Exploring a nanobody interface with a MarR family regulator

The target is a DNA-binding MarR family transcriptional regulator from Sphingobium.

Target sequence: MTNAVDALRAFNRFHSQWAGLLRPSYMDSGLGVTAARLLYEIGRAPTGGLLASDLCADLALDPGYVSRVLSRFEKSGWIARDRGRDARQRPIRLTPAGEAFLVRLDQRTRADTAARIAHLSPGNRAVLVAALAQVRALLDPAAD

Starting nanobody, numbered sequentially along the chain: EVQLVESGGGLVQAGGSLRLSCVASGIGANLNNMAWYRQPPGNERDWVATIHLSLINYADSVKGRFTVSRDNAKNTLYLQMNSLEPEDTATYYCWDRDKKIWGQGTLVTVSS

All structures and effects described here come from computation, and none has been measured experimentally.

The first trial, S54T in the binder's CDR2 loop, is expected to leave affinity about the same. Serine hydrogen-bonds to the backbone of target R136 and rests against L139. Threonine gives up that bond but fits against target R136, L139 and D140, perhaps an even trade. The starting design remains the current lead.

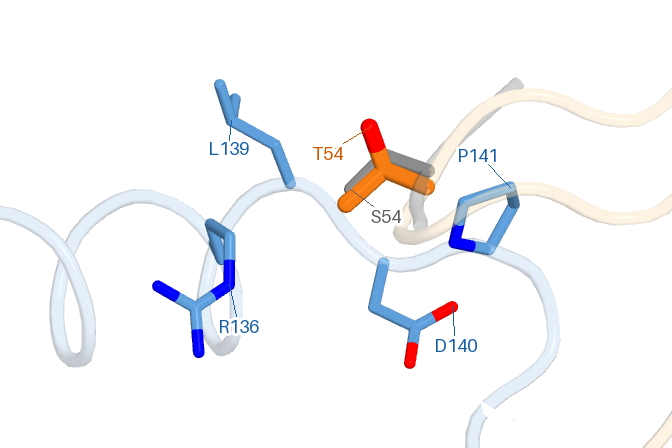
S54T near target R136, L139, D140 and P141, with the old side chain gray, the new one orange and the target's residues blue. These views use one predicted model apiece and draw its polar contacts as dashes; the text counts only contacts that most of the models share.

At the same position, S54G is expected to enhance affinity and becomes the current lead. Glycine has no side chain and only grazes target D140, P141 and A142. The serine's hydrogen bond goes, as does the packing of binder L53 on target R136 and binder I56 on target P141. These losses do not explain the gain, though glycine's flexibility may let the loop settle more comfortably.

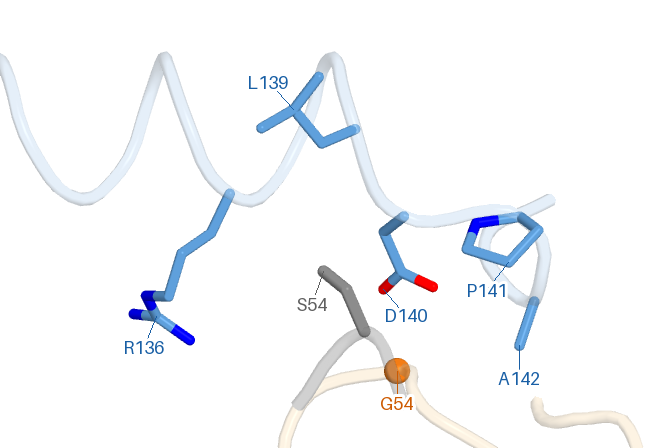
S54G beside target R136 and L139 to A142.

N57H, also in CDR2, is expected to reduce affinity and is dropped. Asparagine lies against target D58 and hydrogen-bonds to its backbone. Histidine preserves this and bonds to the side chain too, while binder L53 regains target R136. However, binder W47 loses its packing on target L50, so the larger ring may disturb the neighboring fit.

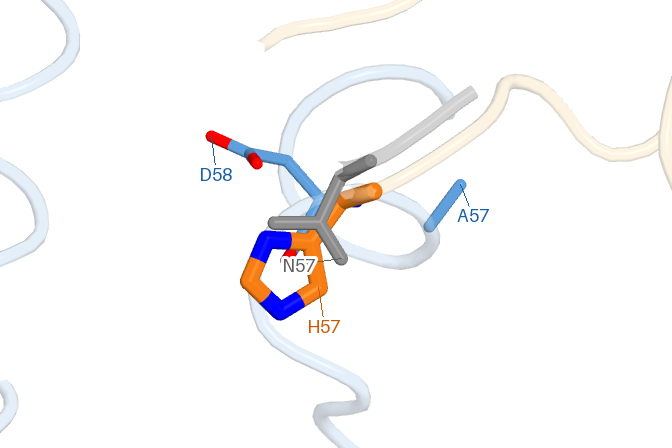
N57H with target A57 and D58.

In CDR3, R97D is expected to reduce affinity sharply. The arginine forms a salt bridge with target E41 and lies along target R44. With aspartate, no reliable binding arrangement emerges, plausibly because a negative charge now faces the glutamate. The current lead keeps R97.

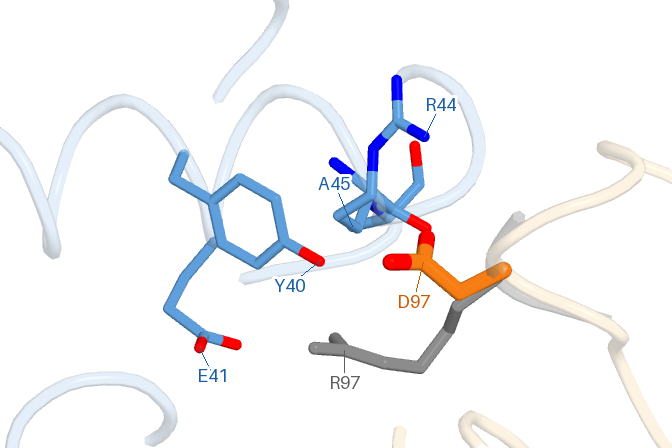
R97D laid onto the earlier design's pose, with target Y40, E41, R44 and A45.

For T50V in CDR2, the expectation is a large reduction in affinity, and the swap is discarded. Threonine only brushes target D58, yet the valine variant cannot be placed confidently on the target. The two side chains have nearly the same shape, so the hydroxyl may matter near this acidic residue or within the binder itself. The faint contact alone does not account for the effect.

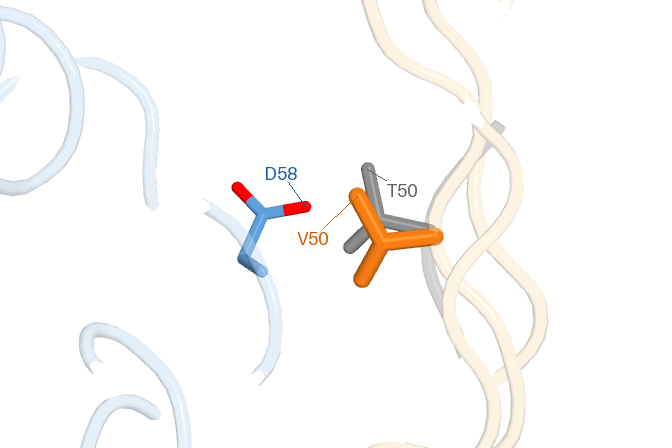
T50V next to target D58.

The CDR3 swap D98S is expected to reduce affinity, so D98 stays. In the current lead, aspartate makes only marginal contact with target Y40 and R44, and serine just reaches R44. Charges attract even without close contact, so removing a negative charge near that arginine is a likely cost.

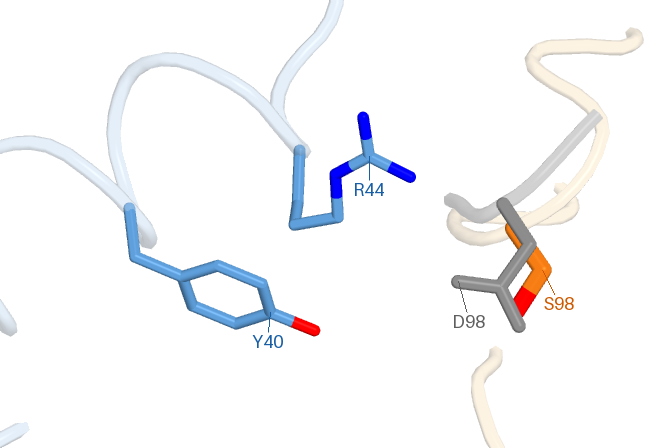
D98S with target Y40 and R44.

Back in CDR3, R97Y is expected to reduce affinity greatly and is set aside. Tyrosine still lies against target R44, and binder H52 gains a hydrogen bond to that residue. But the salt bridge to target E41 disappears, along with binder W47's packing on target L50. Bulk apparently cannot replace the positive charge.

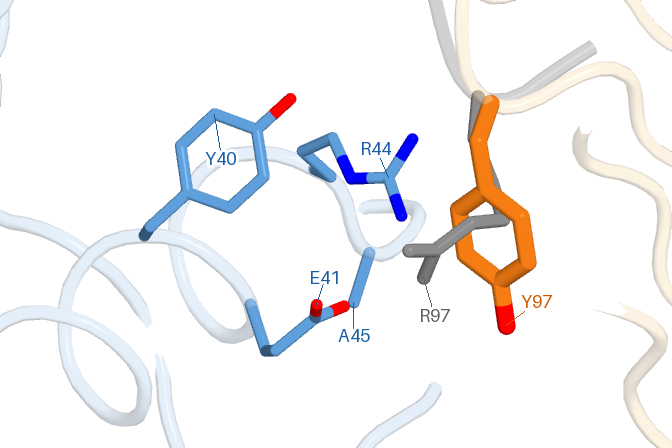
R97Y among target Y40, E41, R44 and A45.

With R97V, affinity is again expected to fall steeply, and the current lead is unchanged. Short, nonpolar valine cannot form a salt bridge, and the prediction finds no dependable complex. Acidic, aromatic and aliphatic replacements all remove the pairing with target E41, which suggests that it anchors the interface.

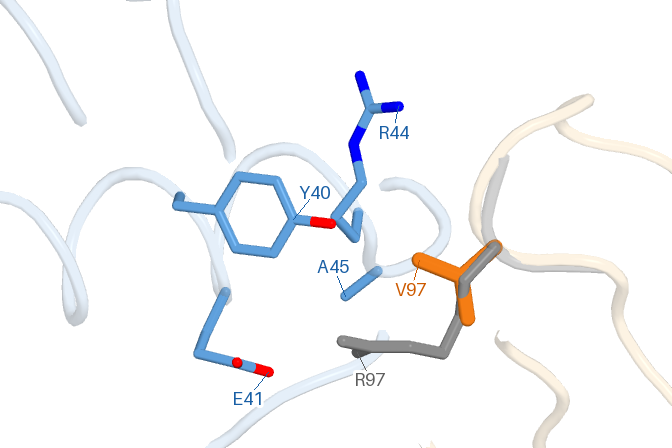
R97V laid onto the earlier design's pose, with target Y40, E41, R44 and A45.

N33E, in CDR1, is expected to enhance affinity and joins G54 in the current lead. Asparagine hydrogen-bonds to target Y40, whereas the longer, negatively charged glutamate forms a salt bridge with target R44. Binder R97 now also sits close to the like charge of R44. The new attraction seems to outweigh that repulsion and may help screen it.

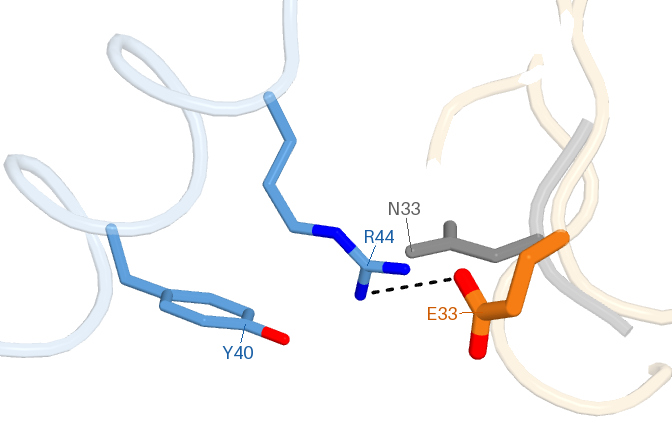
N33E with target Y40 and R44.

The CDR2 swap L53F is expected to reduce affinity and is not kept. Leucine hardly reaches target R136, while phenylalanine packs against it. Aromatic rings often pair well with arginine, so the contacts leave this result unexplained.

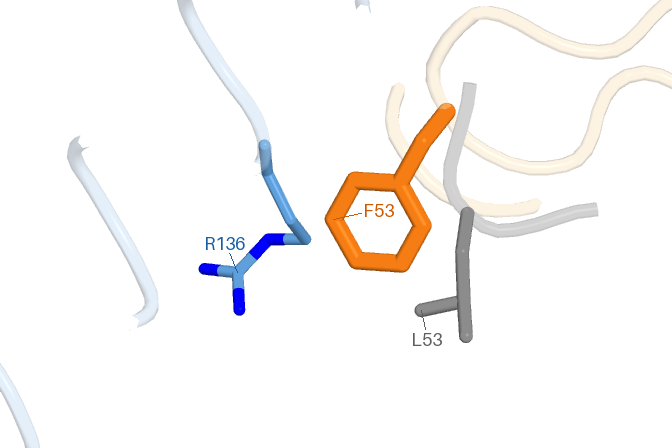
L53F beside target R136.

K100L in CDR3 brings a large expected reduction in affinity, and lysine is retained. Its amino group can donate a hydrogen bond, here to the backbone of target G43. Leucine cannot, and instead leans on target R44. Binder R97 is no longer close to R44's charge, but binder E33 loses its salt bridge there, so the cost probably extends beyond the swapped residue.

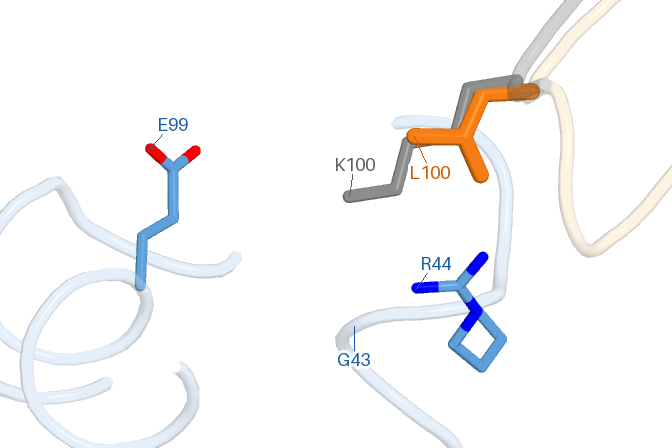
K100L with target G43, R44 and E99.

K100D is likewise expected to reduce affinity strongly and is not carried forward. No convincing complex is predicted. Aspartate, like leucine, has no side-chain donor for target G43. That residue lies near the end of a helix, where exposed carbonyls tend to favor a positive partner.

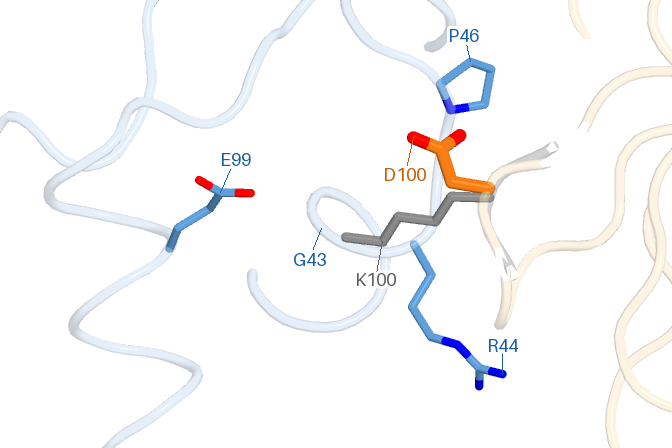
K100D laid onto the earlier design's pose, with target G43, R44, P46 and E99.

Returning to CDR2, N57V is expected to reduce affinity substantially, leaving the current lead in place. Valine still touches target D58 but loses the hydrogen bond to its backbone. Histidine, which keeps that bond, costs less, so the site seems to need both a polar group and asparagine's compact shape.

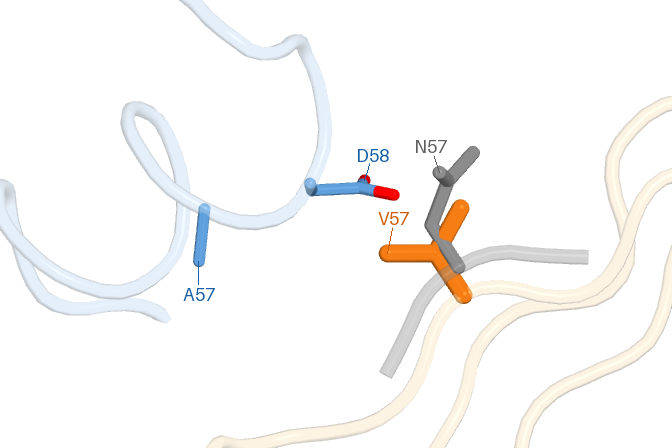
N57V with target A57 and D58.

A reduction in affinity is expected from H52L, also in CDR2, and histidine stays. It sits at the fringe of target R37 and E41, whereas leucine only skims R37. Such light contacts explain little, although a polar ring may suit these charged surroundings better than a hydrocarbon.

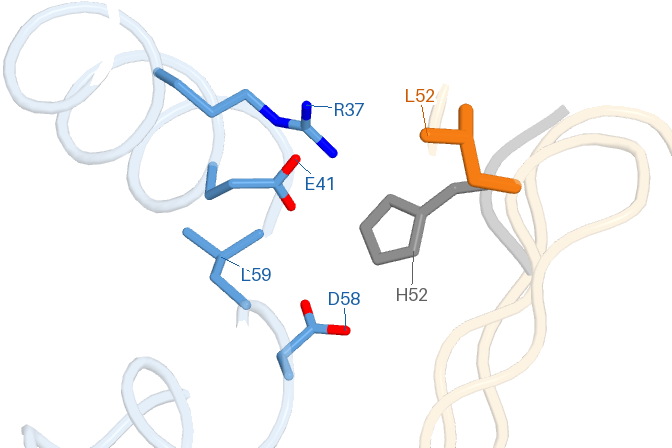
H52L near target R37, E41, D58 and L59.

Next door, L53G is expected to leave affinity essentially unchanged and is not adopted. Leucine's glancing contact with target R136 gives way to a hydrogen bond from the glycine backbone, and binder H52 gains one to target R37. Together with the phenylalanine trial, this suggests that extra bulk here offers no benefit.

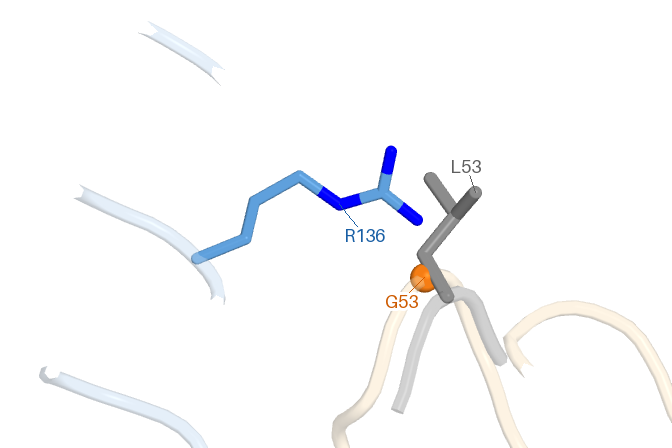
L53G beside target R136.

In CDR1, N32W is expected to reduce affinity severely and is discarded. Asparagine only grazes target R136, and the tryptophan variant has no trustworthy placement on the target. The large ring may crowd the interface or distort the loop.

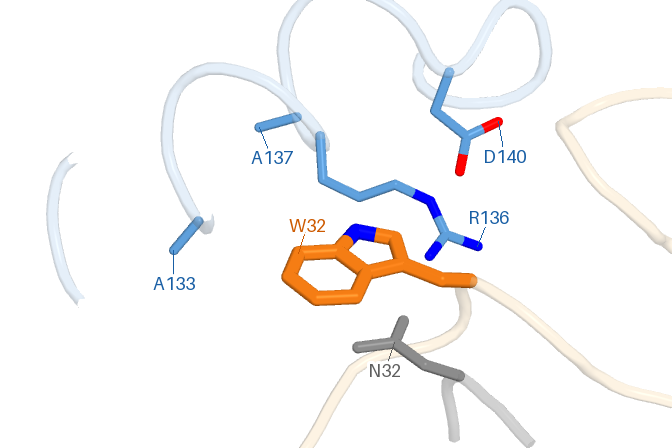
N32W with target A133, R136, A137 and D140.

N32L is also expected to reduce affinity, though less than tryptophan, and N32 is kept. Leucine remains at the margin of target R136. Binder T50 gains packing on target D58, and binder R70 gains a backbone hydrogen bond with target A142, so the contacts do not explain the decline. Both swaps fit a preference for a small polar residue.

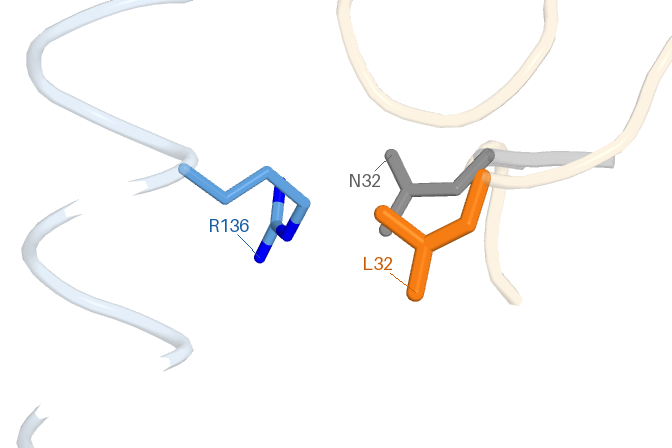
N32L beside target R136.

The CDR3 swap W95S is expected to reduce affinity dramatically, so tryptophan stays. Its ring covers target A45 and P46 and hydrogen-bonds to the backbone of target R44. Serine is probably too small to do either job, and no credible complex is predicted.

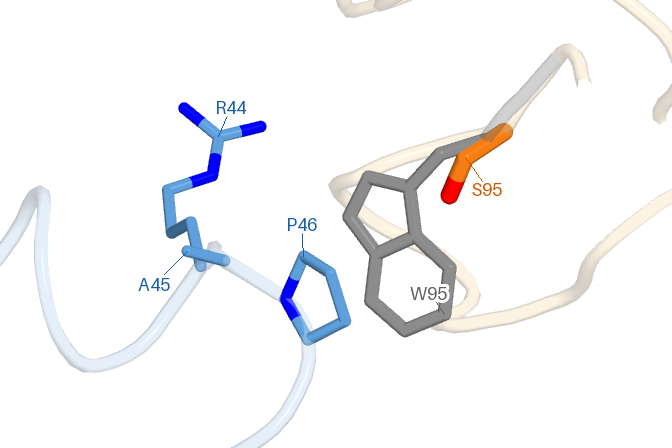
W95S laid onto the earlier design's pose, with target R44, A45 and P46.

The best design overall carries N33E and S54G. It has a confidently predicted interface and is expected to enhance affinity greatly over the starting nanobody.

Final sequence: EVQLVESGGGLVQAGGSLRLSCVASGIGANLNEMAWYRQPPGNERDWVATIHLGLINYADSVKGRFTVSRDNAKNTLYLQMNSLEPEDTATYYCWDRDKKIWGQGTLVTVSS

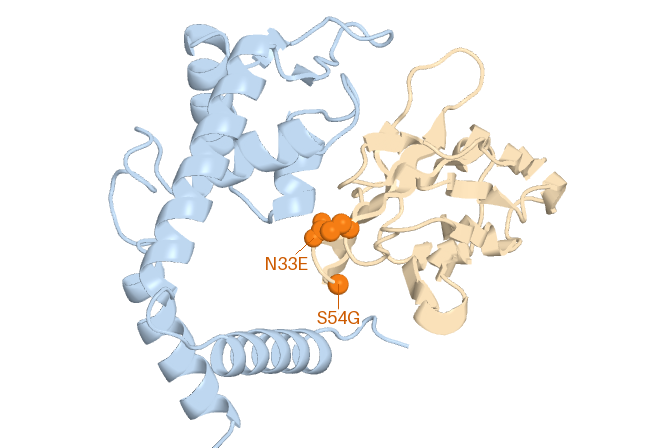
The whole final complex, with the target pale blue, the binder pale orange and the side chains that differ from the start as orange spheres.

The predictions favor a binder that matches the charges and exposed backbone of target E41 to P46. On the binder, that means a long positive side chain at 97 for target E41, acids at 33 and 98 for target R44, and a lysine at 100 for the backbone of target G43. Both acids form salt bridges in the final model. A large aromatic donor at binder position 95 covers target A45 and P46, while a compact amide at 57 suits target D58.

The binder's framework also contributes, although no trial tests it. Binder Y37 and W102 cover target P46, binder W47 spans target L50, D54, A57 and D58, binder G42 and E44 hydrogen-bond to target R85, and binder R70 pairs with target D140.

Near target R136 to A142, the predictions favor glycine at binder position 54 and disfavor added bulk at 32 and 53. They also argue against removing the charges at binder positions 97, 98 and 100, shrinking W95, or making N32, T50, H52 or N57 hydrophobic, even where the existing contact looks slight.